Engineer: The target is a bacterial hydrogenase maturation protease, possibly just one domain of it, and the binder is a nanobody.

Target sequence: MTSNATPFTVQLRSDGYLVLPVSLAQRFFPADTLLAMPRGNELWLLPTRGPGGGGLLLKQRNPAGDRSVLVREVLHDDGPTGDLPAFWDDERGALRVALVPASSMTTQMTTHSFTDIS

Starting nanobody: QVQLQESGGGLVQPGGSLRLSCAASGSIDSISLMGWYRQAPGKQRELVAAITSGGSAFYADSVKGRFTISRDNAKNTVYLQMNSLKPEDTAVYYCTANGRGDLENYWGQGTQVTVSS

Here is the predicted structure of the unmutated complex.
Amino acid sequence: MTSNATPFTVQLRSDGYLVLPVSLAQRFFPADTLLAMPRGNELWLLPTRGPGGGGLLLKQRNPAGDRSVLVREVLHDDGPTGDLPAFWDDERGALRVALVPASSMTTQMTTHSFTDIS
Amino acid sequence: QVQLQESGGGLVQPGGSLRLSCAASGSIDSISLMGWYRQAPGKQRELVAAITSGGSAFYADSVKGRFTISRDNAKNTVYLQMNSLKPEDTAVYYCTANGRGDLENYWGQGTQVTVSS
């Protein structure tokens, strides 16, 4: 299931805005609209065909053309913030953003990974 | 321009461990994401793990719990600790890097990992 596409960086701000670099937004969301759906430890972003097709509007954030979209309502309040890895899933037509809780980023299994220490 | 140099590959028995390293040099001030891909003979290249400069990481399902990616920002080096290795982990492992907004990776030359008894 893992795509061989290039992984990207997106930013999830503490105020609930997801920020996409202009290059990503132009490449994957050319109509400046998307559906945002939580799926497990990921946020899936699916391009839509424009304002009349539903979904959330990507708004220009800065003169460089970066886009932002408010995703607070589909995310838990205590989820990760900052720079997050993302990758394009060509089969599903979605940009998949990894939502790894901050505490789990430093607590990866350090020894035998398939044996739960209990 | 960014150059990536992998090291740490080799031959290991099933159940063993290896640690891959990849050092970035050149125009590295804009790198935000580093990671590892692998390609086995006859298979498509697949993303194994990636990590941002802030420490947020992604792992392919096939390696979760066995592999750990980490990063030393001061050395511009990414590591892949590979534990509980299986024959299906046999592949050429490629280091990658990109900056915020990059649509394409910089790629290392690759390092062979072979898991065989």
């Amino acid at each position: 299931m893992t795509s061989n596409a290039t992984p990207f960086t997106v930013q999830l701000r503490s105020d609930g805005y997801l920020v996409l670099p202009v290059s990503l937004a132009q490449r994957f969301f050319p109509a400046d609209t998307l559906l945002a759906m939580p799926r497990g430890n990921e946020l899936w972003l699916l391009p839509t065909r424009g304002p009349g097709g539903g979904g959330l509007l990507l708004k220009q954030r800065n003169p460089a053309g970066d886009r932002s979209v408010l995703v607070r309502e589909v995310l838990h309040d205590d989820g990760p913030t900052g720079d997050l890895p993302a990758f394009w899933d060509d089969e599903r037509g979605a940009l998949r953003v990894a939502l790894v809780p901050a505490s789990s980023m430093t607590t990866q299994m350090t020894t035998h990974s398939f044996t739960d220490i209990s | 321009q960014v150059q990536l140099q992998e090291s740490g590959g080799g031959l290991v028995q099933p159940g063993g461990s290896l640690r891959l390293s990849c050092a970035a040099s050149g125009s590295i001030d804009s790198i935000s994401l580093m990671g590892w891909y692998r390609q086995a003979p006859g298979k498509q290249r697949e993303l194994v793990a990636a990590i941002t400069s802030g420490g947020s990481a992604f792992y392919a399902d096939s390696v979760k719990g066995r592999f750990t990616i980490s990063r030393d920002n001061a050395k511009n080096t990414v590591y892949l600790q590979m534990n509980s290795l299986k024959p299906e982990d046999t592949a050429v492992y490629y280091c990658t890097a990109n900056g915020r907004g990059d649509l394409e990776n910089y790629w290392g030359q690759g390092t062979q990992v072979t898991v065989s008894s």

Where is the site?

Analyst: It spans the target's N-terminal loop, neighbouring strands and a helix. The nanobody meets it with all three CDR loops and some framework. Numbering is sequential along each chain, with no antibody scheme. Every structure here, and every verdict on whether binding rises, falls or holds, is computed rather than measured.

Engineer: What does Thr52Ile do in CDR2?

Analyst: It is inferior by the score to the starting design, which remains the current lead. Isoleucine keeps threonine's contacts with target Asp83, Leu84 and Pro85 but cannot hydrogen-bond to the Asp83 backbone. The pose shifts, and binder Leu33 loses target Phe8. The added bulk may be what displaces it.

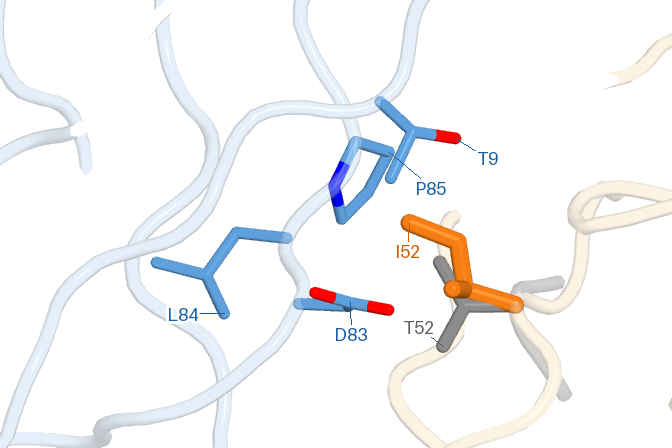
Thr52Ile beside target Asp83, Leu84 and Pro85, with the old side chain gray, the new one orange and target residues blue. Only one of the repeated predictions is pictured each time, with dashes for its possible hydrogen bonds; the text goes by what most predictions agree on, which may be fewer bonds.

Engineer: What about Leu33Gly, Gly55Trp, Phe58His and Gly101Glu together?

Analyst: That mutant comes out far behind in the prediction, with no reliable placement on the target. It removes the leucine lying against target Pro7 and Phe8 and makes the ring against Pro85 and Phe87 more polar. Either could hurt, but no mutation is isolated.

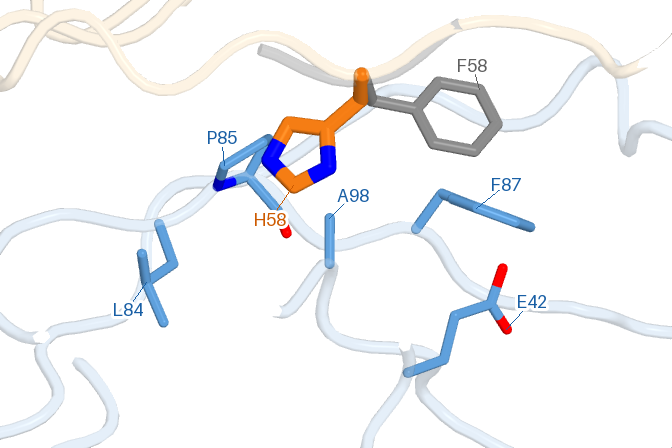
Phe58His laid onto the earlier pose, near target Pro85 and Phe87.

Engineer: And Phe58Trp alone?

Analyst: It is predicted to improve binding and becomes the current lead. In a shifted pose, this CDR2 residue keeps target Pro85 and Phe87, reaches Ala98 and hydrogen-bonds to Glu42. Tryptophan's broader ring and NH donor seem to suit a nonpolar patch with an acid at its edge.

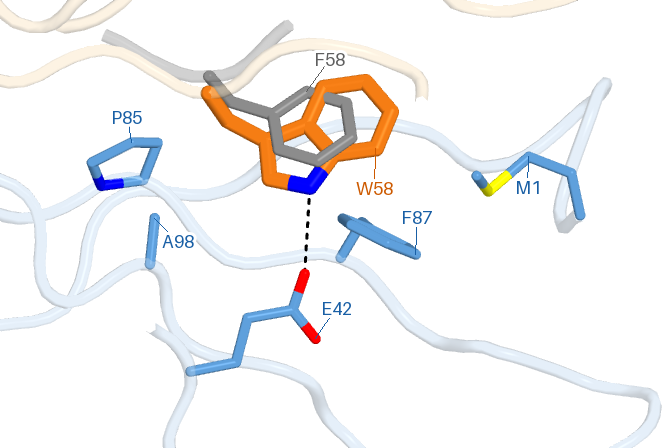
Phe58Trp with target Glu42, Pro85, Phe87 and Ala98.

Engineer: How do Ile51Phe, Gly55Pro, Ala57Pro and Trp58Tyr fare in CDR2?

Analyst: Together they are far inferior by the score, and the complex cannot be modelled with confidence. Binder residues 51, 55 and 57 have little or no target contact in the lead. The prolines may distort the loop, and tryptophan's contacts may be missed, but these effects are inseparable.

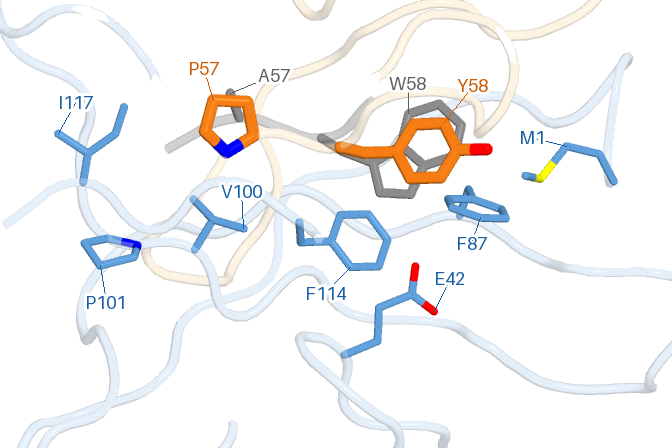
Trp58Tyr and Ala57Pro laid onto the earlier pose, near target Glu42, Phe87 and Val100.

Engineer: What happens with Ala50Phe and Gly55Asn, also in CDR2?

Analyst: The mutant is about level by the score, so the current lead stays. Phenylalanine keeps alanine's contact with target Pro7 and adds Pro85, while asparagine only grazes Ala102. Binder Arg45 and Trp58 also pick up target Asn4 and Thr2. More contacts do not necessarily mean a better prediction.

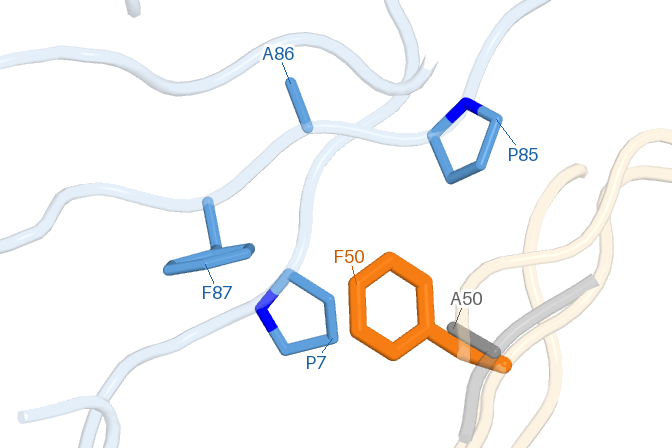
Ala50Phe with target Pro7, Pro85 and Phe87.

Engineer: What does Ser32Gly do in CDR1?

Analyst: It is predicted to impair binding greatly. Serine hydrogen-bonds to target Thr9, whereas glycine hardly reaches it. Binder Ala50 and Asn98 also lose their hold on target Pro7, suggesting that this small polar side chain helps align the wider interface.

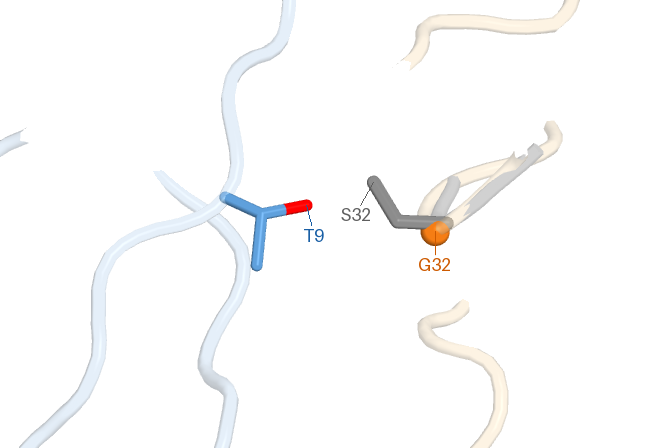
Ser32Gly beside target Thr9.

Engineer: And Arg100Asn with Gly101Gln in CDR3?

Analyst: The pair comes out far behind in the prediction and has no dependable pose. In the lead, Arg100 forms a salt bridge with target Asp83, and the Gly101 backbone hydrogen-bonds to Ser23. Asparagine lacks the charge, and glutamine may disturb a backbone shape that glycine allows; neither is tested alone.

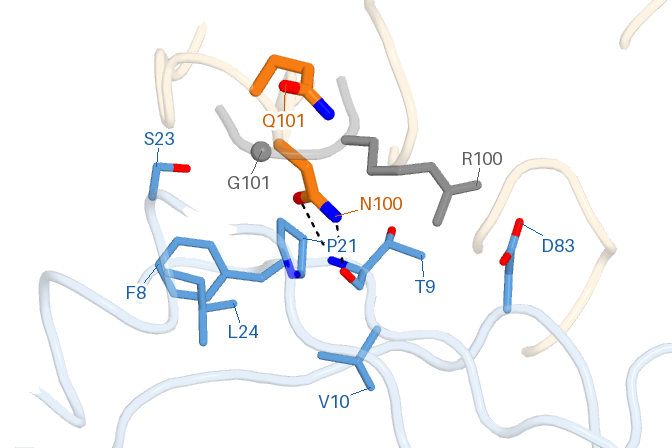
Arg100Asn and Gly101Gln near target Pro21, Ser23 and Asp83.

Engineer: What about Ala57Arg in CDR2 with Asp102Ile in CDR3?

Analyst: By the score, this mutant is far inferior, and its placement is uncertain. Ala57 only brushes target Pro85, Ala98 and Val100, and Asp102 only brushes Phe8 and Leu24. A long, charged arginine may fit poorly by that nonpolar patch, but such faint contacts do not settle the cause.

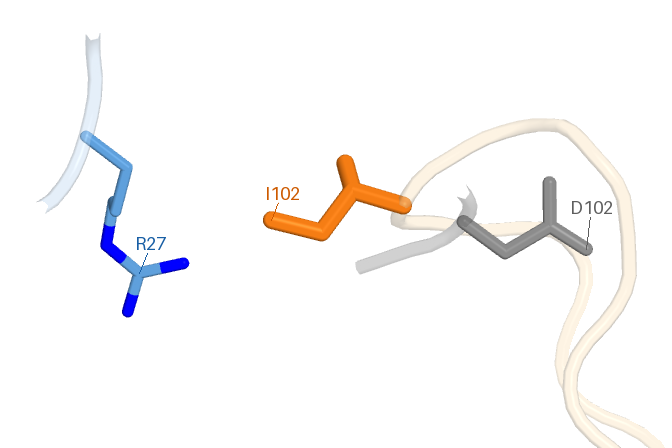
Asp102Ile laid onto the earlier pose, near target Arg27.

Engineer: How does Asn105Glu do in CDR3?

Analyst: The prediction puts it far behind, without a credible pose. Asparagine makes only glancing contact with target Thr6 and Pro7. A longer, charged side chain may be unwelcome there, though the contacts do not explain so large a drop.

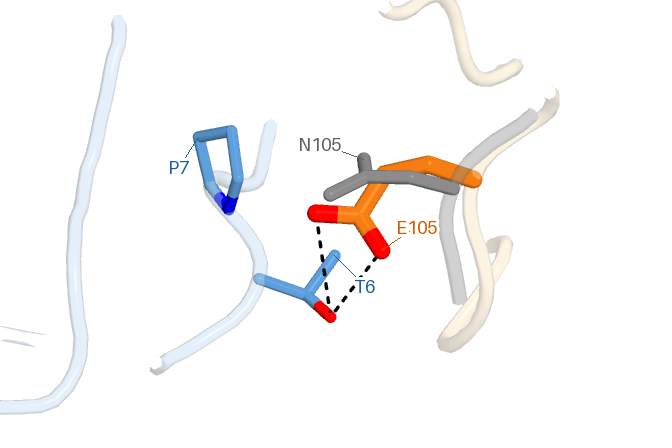
Asn105Glu beside target Thr6 and Pro7.

Engineer: And Leu33Phe in CDR1?

Analyst: It is predicted to impair binding severely, and no trustworthy arrangement emerges. Leucine nestles among target Pro7, Phe8 and Pro85. Phenylalanine is also nonpolar, so its larger, rigid ring is the likely difficulty.

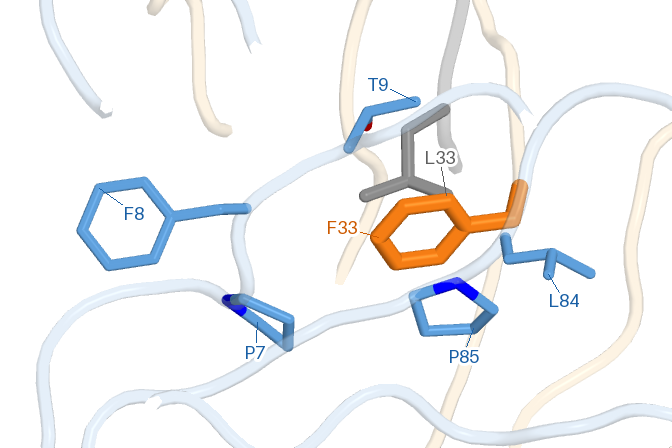
Leu33Phe among target Pro7, Phe8 and Pro85.

Engineer: What do Ala57Val and Arg100His give?

Analyst: They come out behind in the prediction. Valine makes firmer contact with target Val100, while histidine trades the Asp83 salt bridge for contact with Pro21. The pose moves, and binder Ala50 and Asn98 let go of target Pro7. Those losses may outweigh the gains, with either mutation possibly responsible.

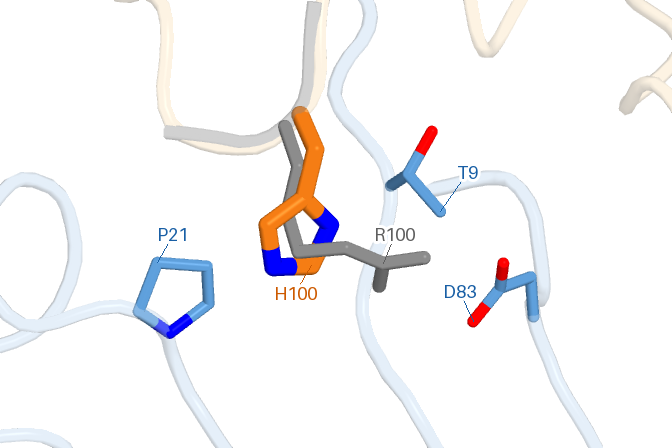
Arg100His with target Thr9, Pro21 and Asp83.

Engineer: What about Thr52Val with Tyr59His?

Analyst: This mutant is superior by the score and becomes the current lead. Valine still rests against target Asp83, Leu84 and Pro85, without the hydrogen bond to the Asp83 backbone. Histidine gives up tyrosine's contact and hydrogen bond with target Gln108. These losses do not explain the gain, and neither mutation can take sole credit. Still, valine is threonine's size, so bulk is a likelier explanation for the isoleucine result than the missing bond.

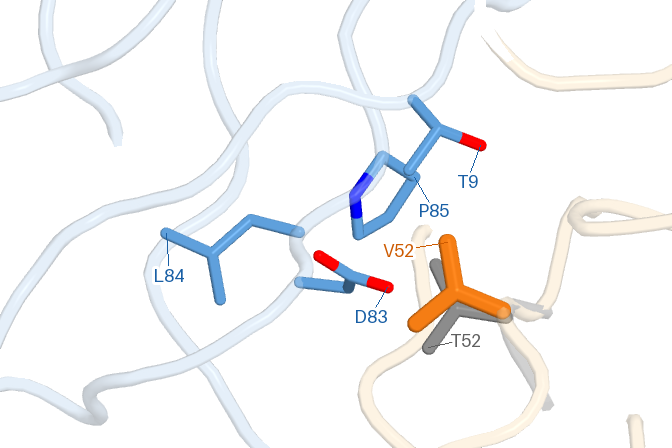
Thr52Val beside target Asp83, Leu84 and Pro85.

Engineer: How about Asp29Phe, Leu33Val, Ala57Ser and Arg100Tyr?

Analyst: The combination comes out ahead in the prediction and is now the current lead. Tyrosine exchanges the Asp83 salt bridge for contact with target Thr9 and Pro21, so that bridge is dispensable here. Valine keeps Pro7 and Phe8 but releases Pro85. Binder Phe29 has no consistent contact, and Ser57 remains marginal.

In the framework, binder Gln44 gains target Ser3, and Leu47 gains Ala5 and a backbone hydrogen bond to Thr2. Binder Tyr37 and Ala50 loosen from Pro7, and Trp58 from Pro85. A better grip on the target's N-terminus may contribute, but the credit belongs to the set.

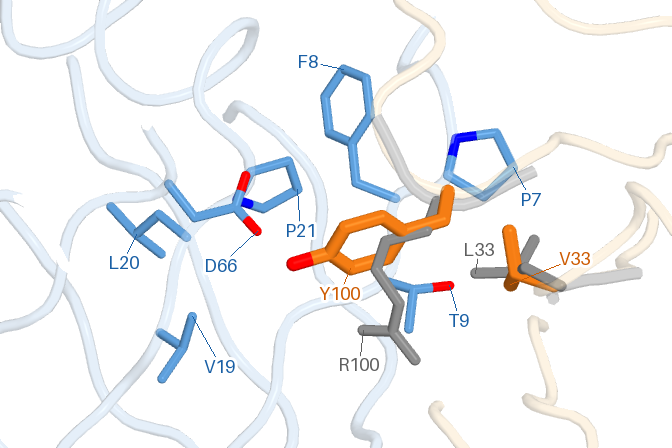
Arg100Tyr and Leu33Val with target Pro7, Phe8, Thr9 and Pro21.

Engineer: What does Ala50Trp do?

Analyst: It is far inferior by the score. Alanine only skims target Pro7 and Pro85, while tryptophan presses against Pro85, Ala98 and Val100, and the pose shifts. Binder Ser32 swaps its hydrogen bond from target Thr9 to Asp83, and Val33 leaves Pro7 and Phe8 for Pro85. Phenylalanine is tolerated here in an earlier paired mutant, but this larger ring seems to push CDR1 out of place.

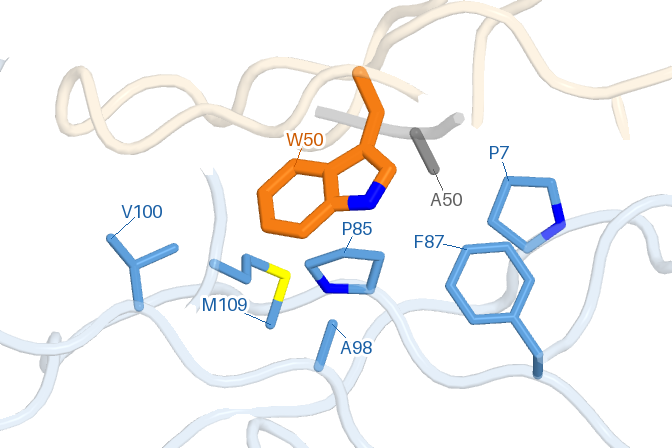
Ala50Trp with target Pro7, Pro85, Ala98 and Val100.

Engineer: And Gly55Arg, Ser57Ala, Gly101Ser and Leu103Ile?

Analyst: The set is predicted to impair binding greatly, and its position on the target is unresolved. The CDR2 residues have only faint contacts in the lead. In CDR3, Gly101 bonds through its backbone to target Ser23, and Leu103 lies against Phe8 and Ser23. Reshaping that stretch could be costly, though no mutation is singled out.

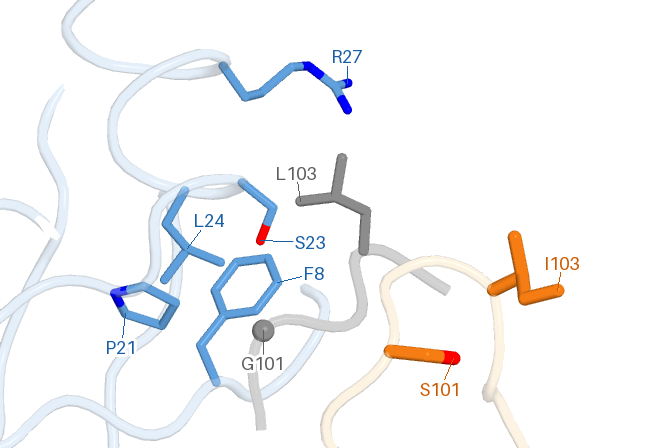
Leu103Ile and Gly101Ser laid onto the earlier pose, near target Phe8, Ser23 and Leu24.

Engineer: What happens with Ser32Asn?

Analyst: It comes out behind in the prediction. Asparagine keeps the contact and hydrogen bond with target Thr9, and binder Asn105 gains a bond to Thr6. However, framework Gln44 loses its snug contact with target Ser3, and Arg45 its bonds to Asn4. The larger side chain may subtly alter how the N-terminal loop sits.

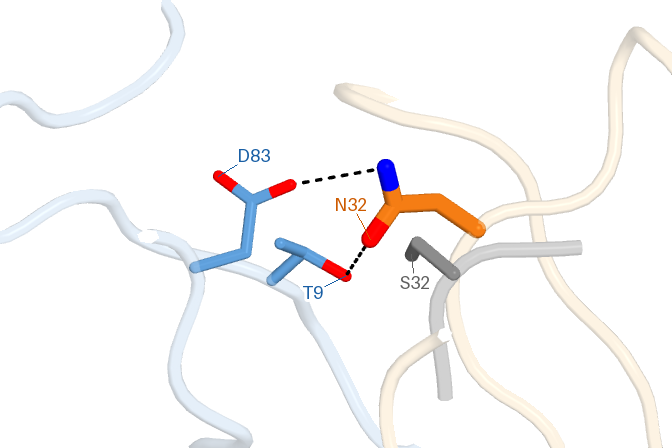
Ser32Asn near target Thr9 and Asp83.

Engineer: How does Asn98Met fare in CDR3?

Analyst: The score ranks it far inferior. Asparagine hydrogen-bonds to the backbone of target Pro7, whereas methionine just lies against Thr6 and Phe8. Binder Tyr37 regains Pro7, but Gln44 and Arg45 lose hydrogen bonds to target Ser3 and Asn4. Nonpolar contact seems a poor substitute for a bond that positions the loop.

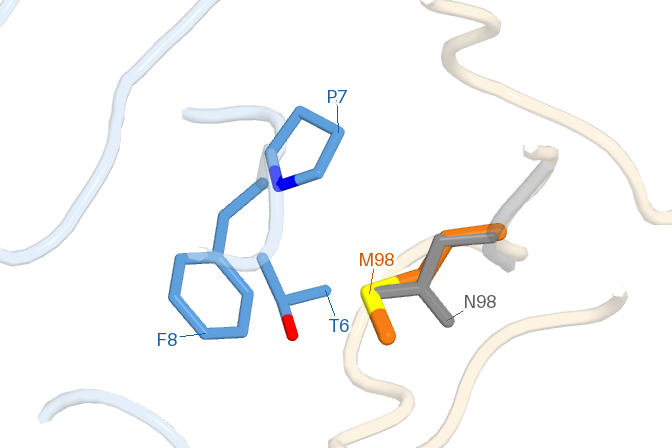
Asn98Met beside target Thr6, Pro7 and Phe8.

Engineer: And Gly54Ile in CDR2?

Analyst: It is predicted to impair binding heavily. Glycine grazes target Ala102, and isoleucine adds only a faint touch on Asp83. Binder Tyr37 gains target Thr6 and Pro7, while Gln44 loses Ser3 and Arg45 its backbone bond with Asn4. The local contacts explain little; the loop may need glycine's flexibility.

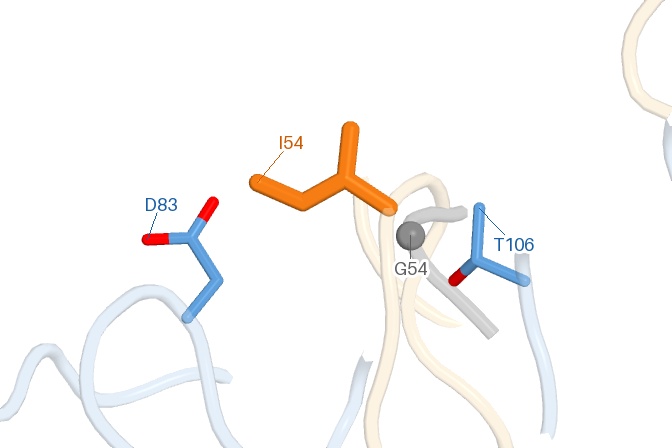
Gly54Ile near target Asp83 and Thr106.

Engineer: Which design is best overall?

Analyst: The one carrying Asp29Phe, Leu33Val, Thr52Val, Ala57Ser, Phe58Trp, Tyr59His and Arg100Tyr. It comes out far ahead of the start in the prediction, with a confidently modelled interface.

Final nanobody: QVQLQESGGGLVQPGGSLRLSCAASGSIFSISVMGWYRQAPGKQRELVAAIVSGGSSWHADSVKGRFTISRDNAKNTVYLQMNSLKPEDTAVYYCTANGYGDLENYWGQGTQVTVSS

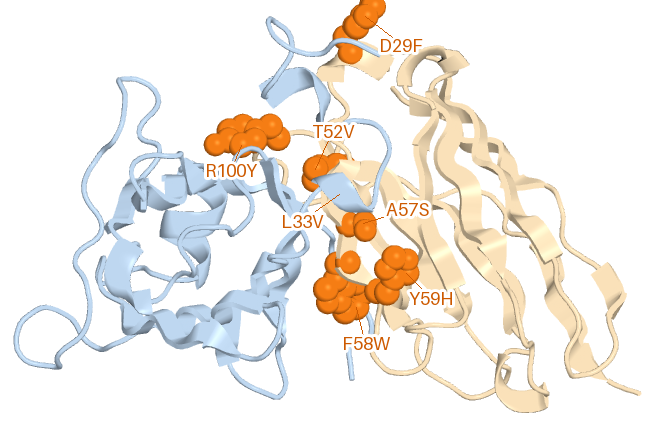
The final complex, with the target pale blue, the binder pale orange and side chains that differ from the start as orange spheres.

Engineer: What does this target want from a binder?

Analyst: The predictions favor holding its N-terminal stretch, from Thr2 to Thr9, with precise hydrogen bonds. Binder Ser32 supplies a small polar partner for target Thr9, and Asn98 an amide for the Pro7 backbone. Framework Tyr37, Gln44, Arg45 and Leu47 secure the tip.

Nonpolar contacts complete the fit: compact Val33 against target Pro7 and Phe8, and Val52 against Asp83 through Pro85. Binder Trp58, the only gain isolated to one mutation, covers target Phe87 and Ala98 while bonding to Glu42. In CDR3, Tyr100 meets target Thr9 and Pro21, while Gly101 and Leu103 engage Ser23.

The predictions disfavor extra bulk at binder positions 32, 33, 52 and 54, tryptophan at 50, glutamate at 105, and removing the polar groups at 32 or 98. Replacing Gly101 also looks risky, though it never changes alone. Above all, they favor side chains that fit without loosening the hold on the target's N-terminal loop.